Researcher: A leucine flanked by a glutamine and a methionine sits in a loop of our target, a glutamyl-tRNA amidotransferase from the Microgenomates group, possibly just one domain of it.

The target sequence is: MLRQQIHDEMIAAMKAQDVKKLETVRYVWSEIKRVEIDAKHELTDEEVIELLRREVKKRQEAVVQMRAGGRLDGVEHEEAQLKIITSYLPQLMSREEIEGVVDEVIKAGQLDFGAVMREVMAKVKGKADGKMVSEIVREKLSLT

The starting nanobody is: EVQLVESGGGLVQAGGSLRLSCVASGISVEFYNYAWYRQPPGNERDWVATINVGSTSYADSVKGRFTVSRDNAKNTLYLQMNSLEPEDTATYYCWDDLNKIWGQGTLVTVSS

Co-folded model of the target and the binder:
Amino acid sequence: MLRQQIHDEMIAAMKAQDVKKLETVRYVWSEIKRVEIDAKHELTDEEVIELLRREVKKRQEAVVQMRAGGRLDGVEHEEAQLKIITSYLPQLMSREEIEGVVDEVIKAGQLDFGAVMREVMAKVKGKADGKMVSEIVREKLSLT
Amino acid sequence: EVQLVESGGGLVQAGGSLRLSCVASGISVEFYNYAWYRQPPGNERDWVATINVGSTSYADSVKGRFTVSRDNAKNTLYLQMNSLEPEDTATYYCWDDLNKIWGQGTLVTVSS
Repeated sequence: MLRQQIHDEMIAAMKAQDVKKLETVRYVWSEIKRVEIDAKHELTDEEVIELLRREVKKRQEAVVQMRAGGRLDGVEHEEAQLKIITSYLPQLMSREEIEGVVDEVIKAGQLDFGAVMREVMAKVKGKADGKMVSEIVREKLSLT
Repeated sequence: EVQLVESGGGLVQAGGSLRLSCVASGISVEFYNYAWYRQPPGNERDWVATINVGSTSYADSVKGRFTVSRDNAKNTLYLQMNSLEPEDTATYYCWDDLNKIWGQGTLVTVSS
């Protein structure tokens, strides 16, 4: 759970006295808690990812403005925070990782293209291109 | 506004090399995931390579010949293509996974 990971890493940064990481992760945690008050539930991983994506976009826009204005110390600070925030966003899966997920689904007995696609897309959730997944599923089913 | 602009395509003989560029604006390339795709004439768009923050991966057909990289100072992604084959002929696109945006593409033609 991404929410739990962020909370655990905030506690770990506090214990390690990692001031820059703590500053960033504590801010992210406070934003999660603020959104949860309005939503009246704990955020899902998808909701946390969307919150983080919005935060990254706002900060990248701020970096562009600071560079244009010659505020290079502000740029350095924002880029350090961006590195931490983006570390929580899902990375794109490699072809080999996607193949592994497809193999698991097929091994569990799914041989229907539509059923395999639905299950694989749920497992890769935002980490893989749908066209790439579709190509791998077709290859695996035609060889199986 | 986020935009991606590919360049560096052209005509090259088999065995040759090209370096494609994807210049980003409105977003920093340093801290996010990007990919290269290609669309051969009359065919669907195929995945070529991915560059994550800490890793890269490649389609089997290009592994060992193509290298993806980024230059943060120029806000640019590169696709270095070596040992080009006629089968590599395609329009090449870069993909921004954060904003779900494609570039306009750059045509690579590999002649035998």

Modeller: That leucine is the target's L92. Numbering runs sequentially along each chain, without an antibody scheme. Every structure and outcome here is computed, not measured. Each variant makes swaps in the nanobody and is compared with the template, the best design so far.

Researcher: What does E to D at position 30, in CDR1, do?

Modeller: The starting nanobody has no reliable placement on the target, so E30 has no known partner. The variant comes out level in the prediction and is just as uncertainly placed. The template stays.

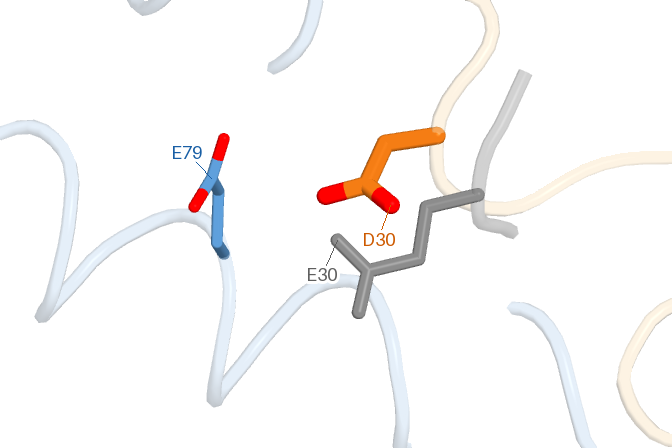
E to D at position 30 near target E79, with the old side chain gray, the new one orange and target residues blue. Here and below, any dashes link polar atoms that lie close in one sampled model; the text follows the consensus of the predictions, so the two can differ.

Researcher: And F to N at position 31 with Y to H at position 32?

Modeller: Neither CDR1 aromatic has an assignable contact. The pair underperforms in silico, and with the docking still unsettled, no contact explains why.

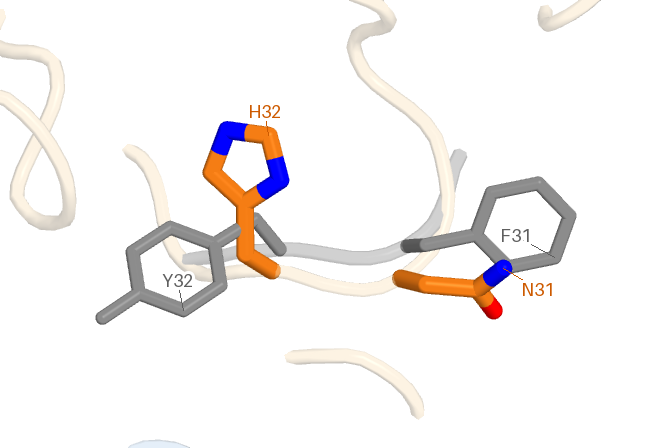
F to N at position 31 and Y to H at position 32, with the old binder laid onto the new pose and no target residue close enough to draw.

Researcher: What about N to L at position 52, in CDR2?

Modeller: N52's partners are also unknown at this stage. This variant comes out behind in the prediction, again without a trustworthy pose.

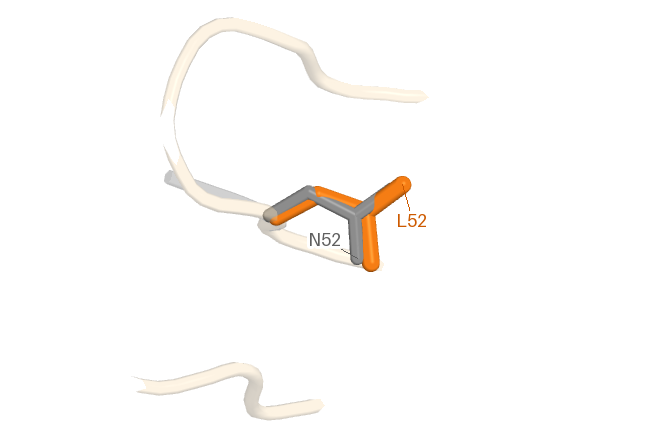
N to L at position 52, with the old binder laid onto the new pose and no target residue within drawing range.

Researcher: Suppose E to D at position 30 comes with T to S at position 50, in CDR2.

Modeller: Neither old residue has a defined contact. Together the swaps outperform the start in silico, giving a new template with a credible pose. D30 forms a salt bridge with the target's R67, though close to the like charge of E79, and S50 rests against target L92. Since D30 alone made no difference, S50 probably matters, by itself or in combination.

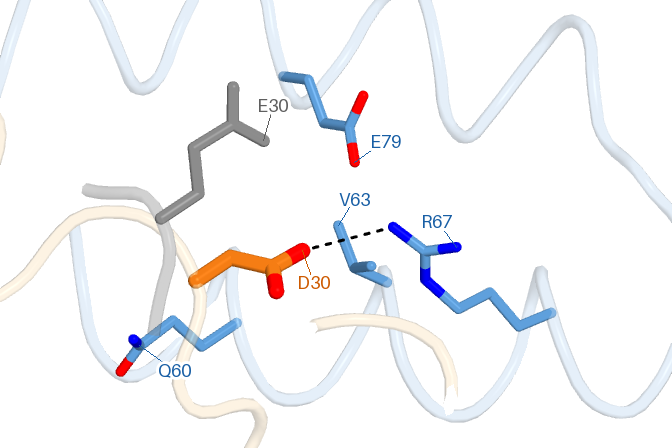
E to D at position 30, with target Q60, V63, R67 and E79.

Researcher: How about N to T at position 52 plus D to E at position 97, in CDR3?

Modeller: N52 lies against the target's Q91 and L92 and hydrogen-bonds to the L92 backbone, while D97 grazes R53 and L92. The variant comes out far behind in the prediction and loses its defined pose. Threonine may not reach that backbone, but either swap could be responsible.

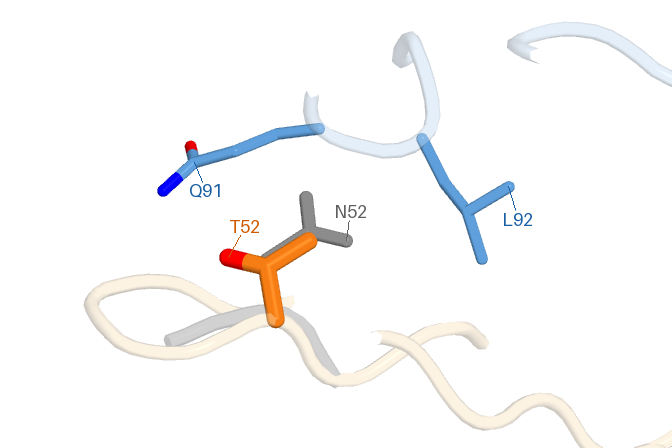
N to T at position 52 beside target Q91 and L92, with the variant laid onto the earlier pose.

Researcher: Take S to T at position 55 with L to F at position 98.

Modeller: S55, in CDR2, only brushes target Q91, and L98, in CDR3, leans on target R53 and K57. In silico this pair underperforms, with no dependable placement. A rigid ring might fit poorly against that helix, though the swaps are not separated.

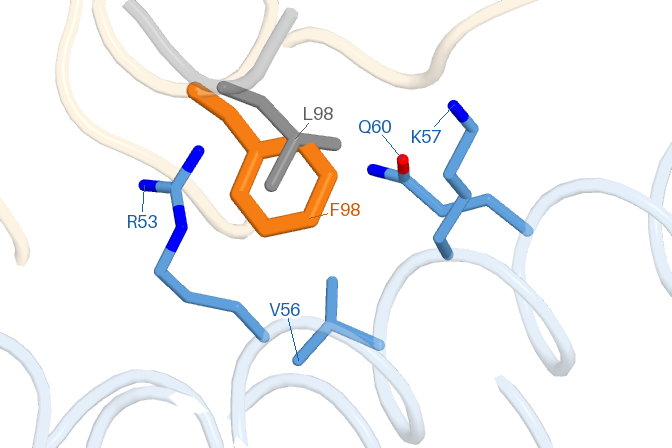
L to F at position 98, with target R53, V56, K57 and Q60.

Researcher: What happens with F to I at position 31?

Modeller: F31 sits against the target's E79 and L82. Isoleucine comes out ahead in the prediction and joins the template. It keeps both contacts and adds target T86, including a hydrogen bond from its own backbone. The smaller hydrophobe seems to let CDR1 settle differently: S28 trades target Q60 for a hydrogen bond to E79, and D30 switches its salt bridge from R67 to K83. In CDR3, D97 now rests on target L92.

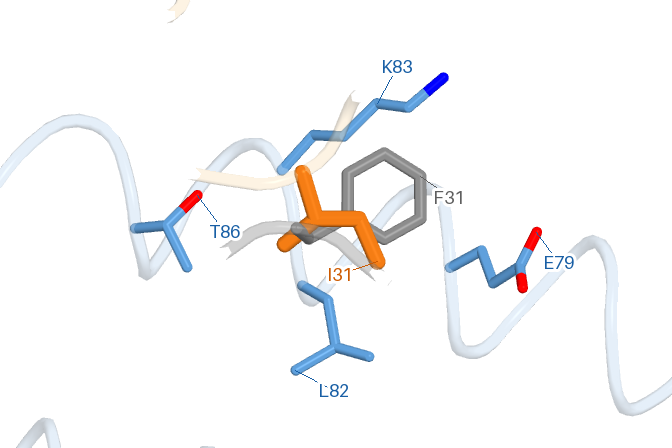
F to I at position 31, with target E79, L82, K83 and T86.

Researcher: And N to S at position 52?

Modeller: N52 still contacts target Q91 and L92, with its hydrogen bond to the backbone. Serine underperforms by a wide margin in silico, and the pose becomes uncertain. It is polar too, but probably too short to stand in for the amide.

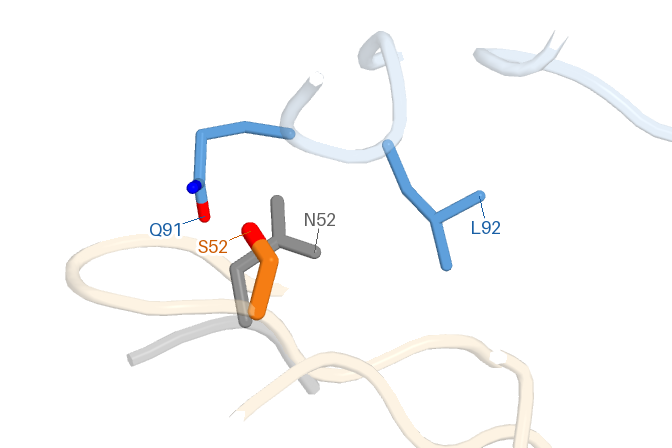
N to S at position 52, with target Q91 and L92.

Researcher: What about N to L at position 99, in CDR3?

Modeller: N99 makes only glancing contact with target Q60. The prediction puts leucine far behind, with no convincing pose. So light a contact hardly explains that, although a hydrophobe may suit these polar surroundings badly.

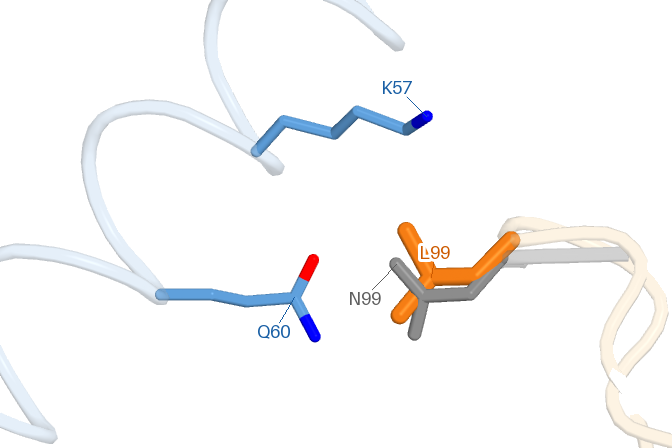
N to L at position 99 near target K57 and Q60, with the variant laid onto the earlier pose.

Researcher: How does D to E at position 30 fare on this template?

Modeller: D30 pairs with the target's K83. The variant underperforms in silico. E30 keeps that salt bridge and lies along K83, and the nanobody's N33 gains contact with target Q91. However, S28 loses its hydrogen bond to target E79, and framework D46 and D60 lose salt bridges to target K131 and R95. The longer acid may shift the whole nanobody.

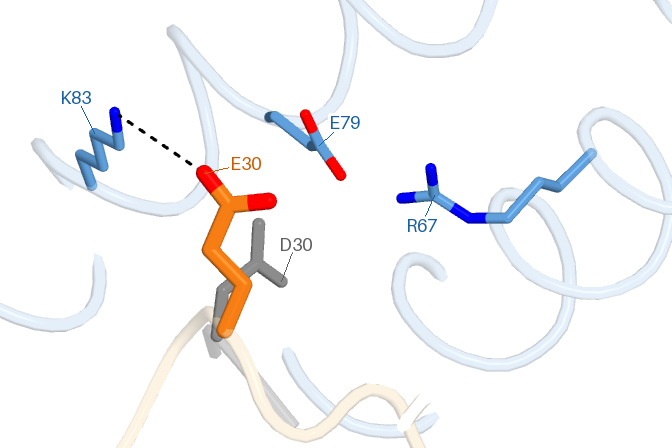
D to E at position 30 with target R67, E79 and K83, the old binder laid onto the new pose.

Researcher: Consider I to Y at position 31 with D to H at position 97.

Modeller: I31 nestles against target E79, L82 and T86. D97 contacts target L92 and hydrogen-bonds to R53 through its own backbone. This variant comes out far behind in the prediction and cannot be placed reliably. Restoring a ring at 31 or removing the charge at 97 could each contribute.

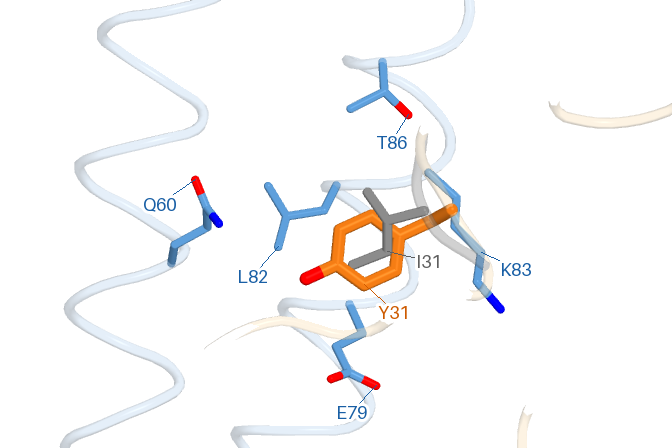
I to Y at position 31 with target Q60, E79, L82, K83 and T86, the variant laid onto the earlier pose.

Researcher: And D to N at position 97 alone?

Modeller: D97 starts with those same contacts to target R53 and L92. Asparagine underperforms heavily in silico, leaving no settled pose. The two side chains are nearly the same shape, so the negative charge probably matters, perhaps because basic target residues lie nearby.

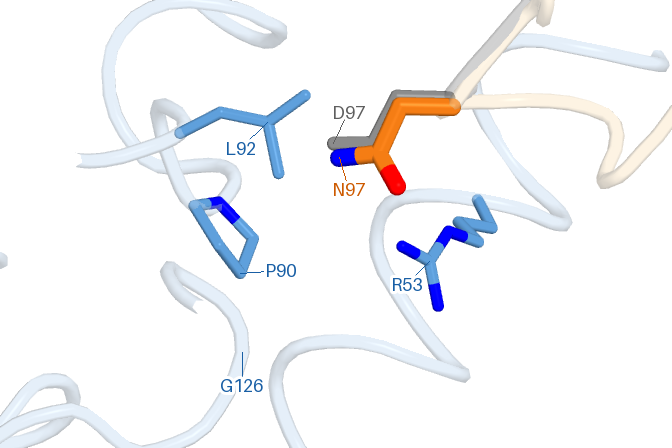
D to N at position 97, with target R53, P90, L92 and G126.

Researcher: What about S to V at position 50 with S to V at position 57?

Modeller: These CDR2 serines touch target L92 and S94, respectively. The double swap comes out far behind in the prediction. Both valines keep those contacts and I31 gains target Q60, but the bonds from S28 to target E79 and from D46 to target K131 disappear. The added bulk may displace the nanobody, though neither valine can be singled out.

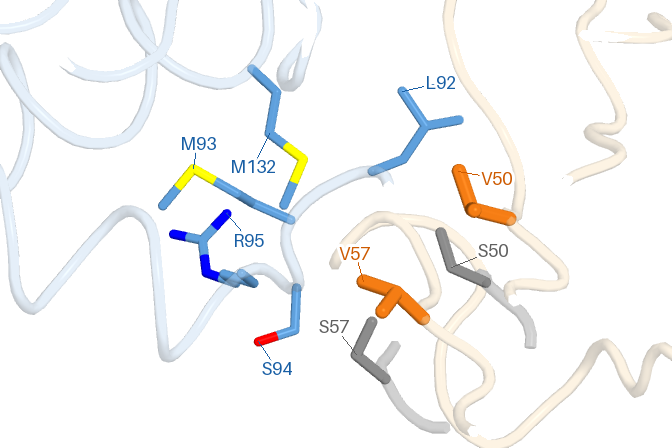
S to V at positions 50 and 57, with target L92, M93, S94, R95 and M132.

Researcher: How does N to Y at position 52 do?

Modeller: N52 holds the target's Q91 and L92, backbone hydrogen bond included. In silico, tyrosine underperforms severely and has no reliable pose. With leucine and serine also behind, the site seems to need both the amide's size and its hydrogen bonding.

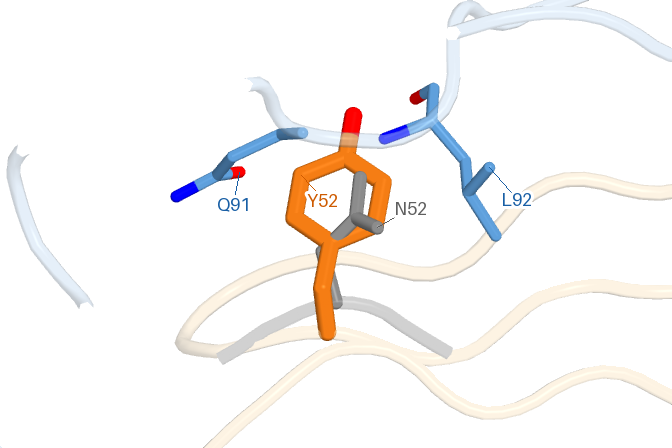
N to Y at position 52 beside target Q91 and L92, with the variant laid onto the earlier pose.

Researcher: And S to I at position 50?

Modeller: S50 rests on target L92. The prediction has this variant about even, so the template keeps serine. I50 also contacts L92, while D46 loses its salt bridge to target K131. A branched hydrophobe is apparently tolerated here, which casts suspicion on position 57 in the valine pair without proving it.

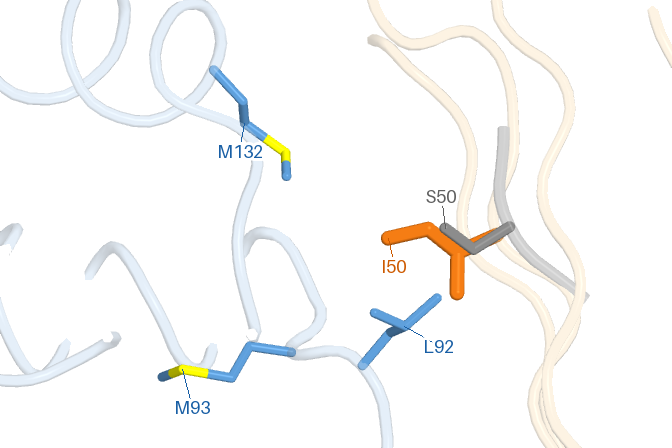
S to I at position 50, with target L92, M93 and M132.

Researcher: What does G to Y at position 26, in CDR1, do?

Modeller: G26 just skims the target's Q60 and V64. Tyrosine comes out far ahead in the prediction and enters the template. It lightly touches those two plus V63 and R67, and S28 now hydrogen-bonds to target E79 through its own backbone. The ring may cover some of the valine patch, or replacing glycine may steady the loop, but such faint contacts do not fully explain the gain.

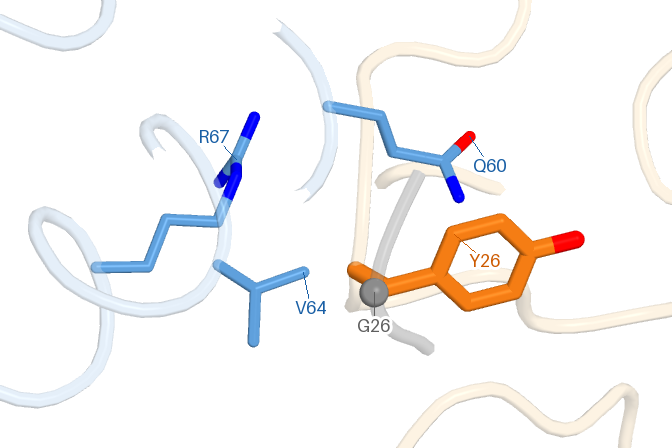
G to Y at position 26, with target Q60, V64 and R67.

Researcher: With Y26 present, what about N to L at position 99?

Modeller: N99 now hydrogen-bonds to target Q60. Leucine underperforms sharply in silico, and the pose is again uncertain. It cannot make that bond, which fits a preference for a polar residue on both templates.

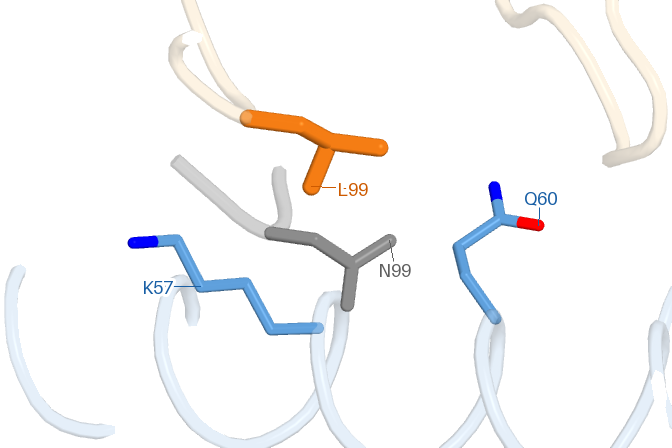
N to L at position 99, with target K57 and Q60.

Researcher: And D to N at position 97 on this template?

Modeller: D97 lies against target L92. Asparagine comes out far behind in the prediction. It keeps that contact and I31 gains packing on target T86, but W47, S50 and N52 lose packing on target D129, L92 and Q91, respectively. The charge may help position the wider interface, although D97 shows no salt bridge.

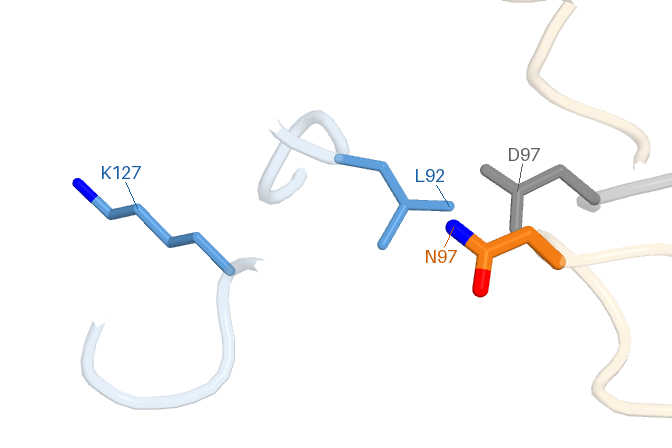
D to N at position 97, with target L92 and K127.

Researcher: Which design is best overall?

Modeller: The template carrying Y26, D30, I31 and S50. It far outperforms the start in silico, with a confidently modelled interface.

Its sequence is: EVQLVESGGGLVQAGGSLRLSCVASYISVDIYNYAWYRQPPGNERDWVASINVGSTSYADSVKGRFTVSRDNAKNTLYLQMNSLEPEDTATYYCWDDLNKIWGQGTLVTVSS

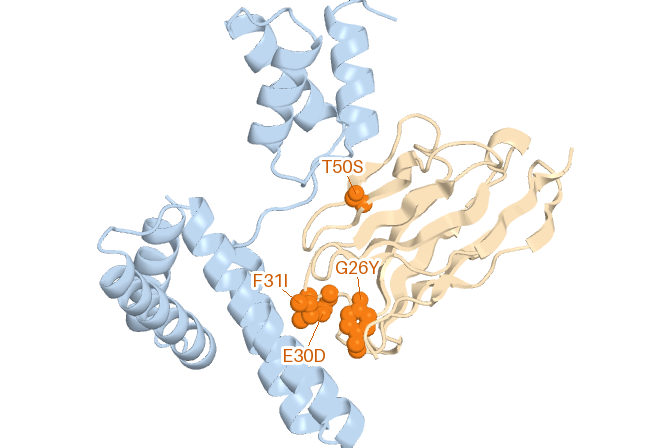
The final complex, with the target pale blue, the binder pale orange and side chains that differ from the start as orange spheres.

Researcher: What does this target want from a binder?

Modeller: The predictions favor surrounding the target's L92 with nanobody N33, S50, N52 and D97, while N33, N52 and Y32 hydrogen-bond to the backbone of that loop. Position 52 prefers asparagine, 97 prefers aspartate, and 50 accepts serine or isoleucine.

Along the target's helices, they favor tyrosine at 26, a short acid at 30 facing K83, a compact hydrophobe at 31 against E79 and L82, and an amide at 99 for Q60. The nanobody's L98 rests on target V56. Framework contacts, none tested by a swap, complete the modelled interface: Y37 and W47 lie on target D129, and D46, D60 and K63 pair with target K131, R95 and E96.

The predictions argue against replacing N52, neutralizing D97, putting leucine at 99, lengthening D30, returning a ring to 31, or placing valines at both 50 and 57.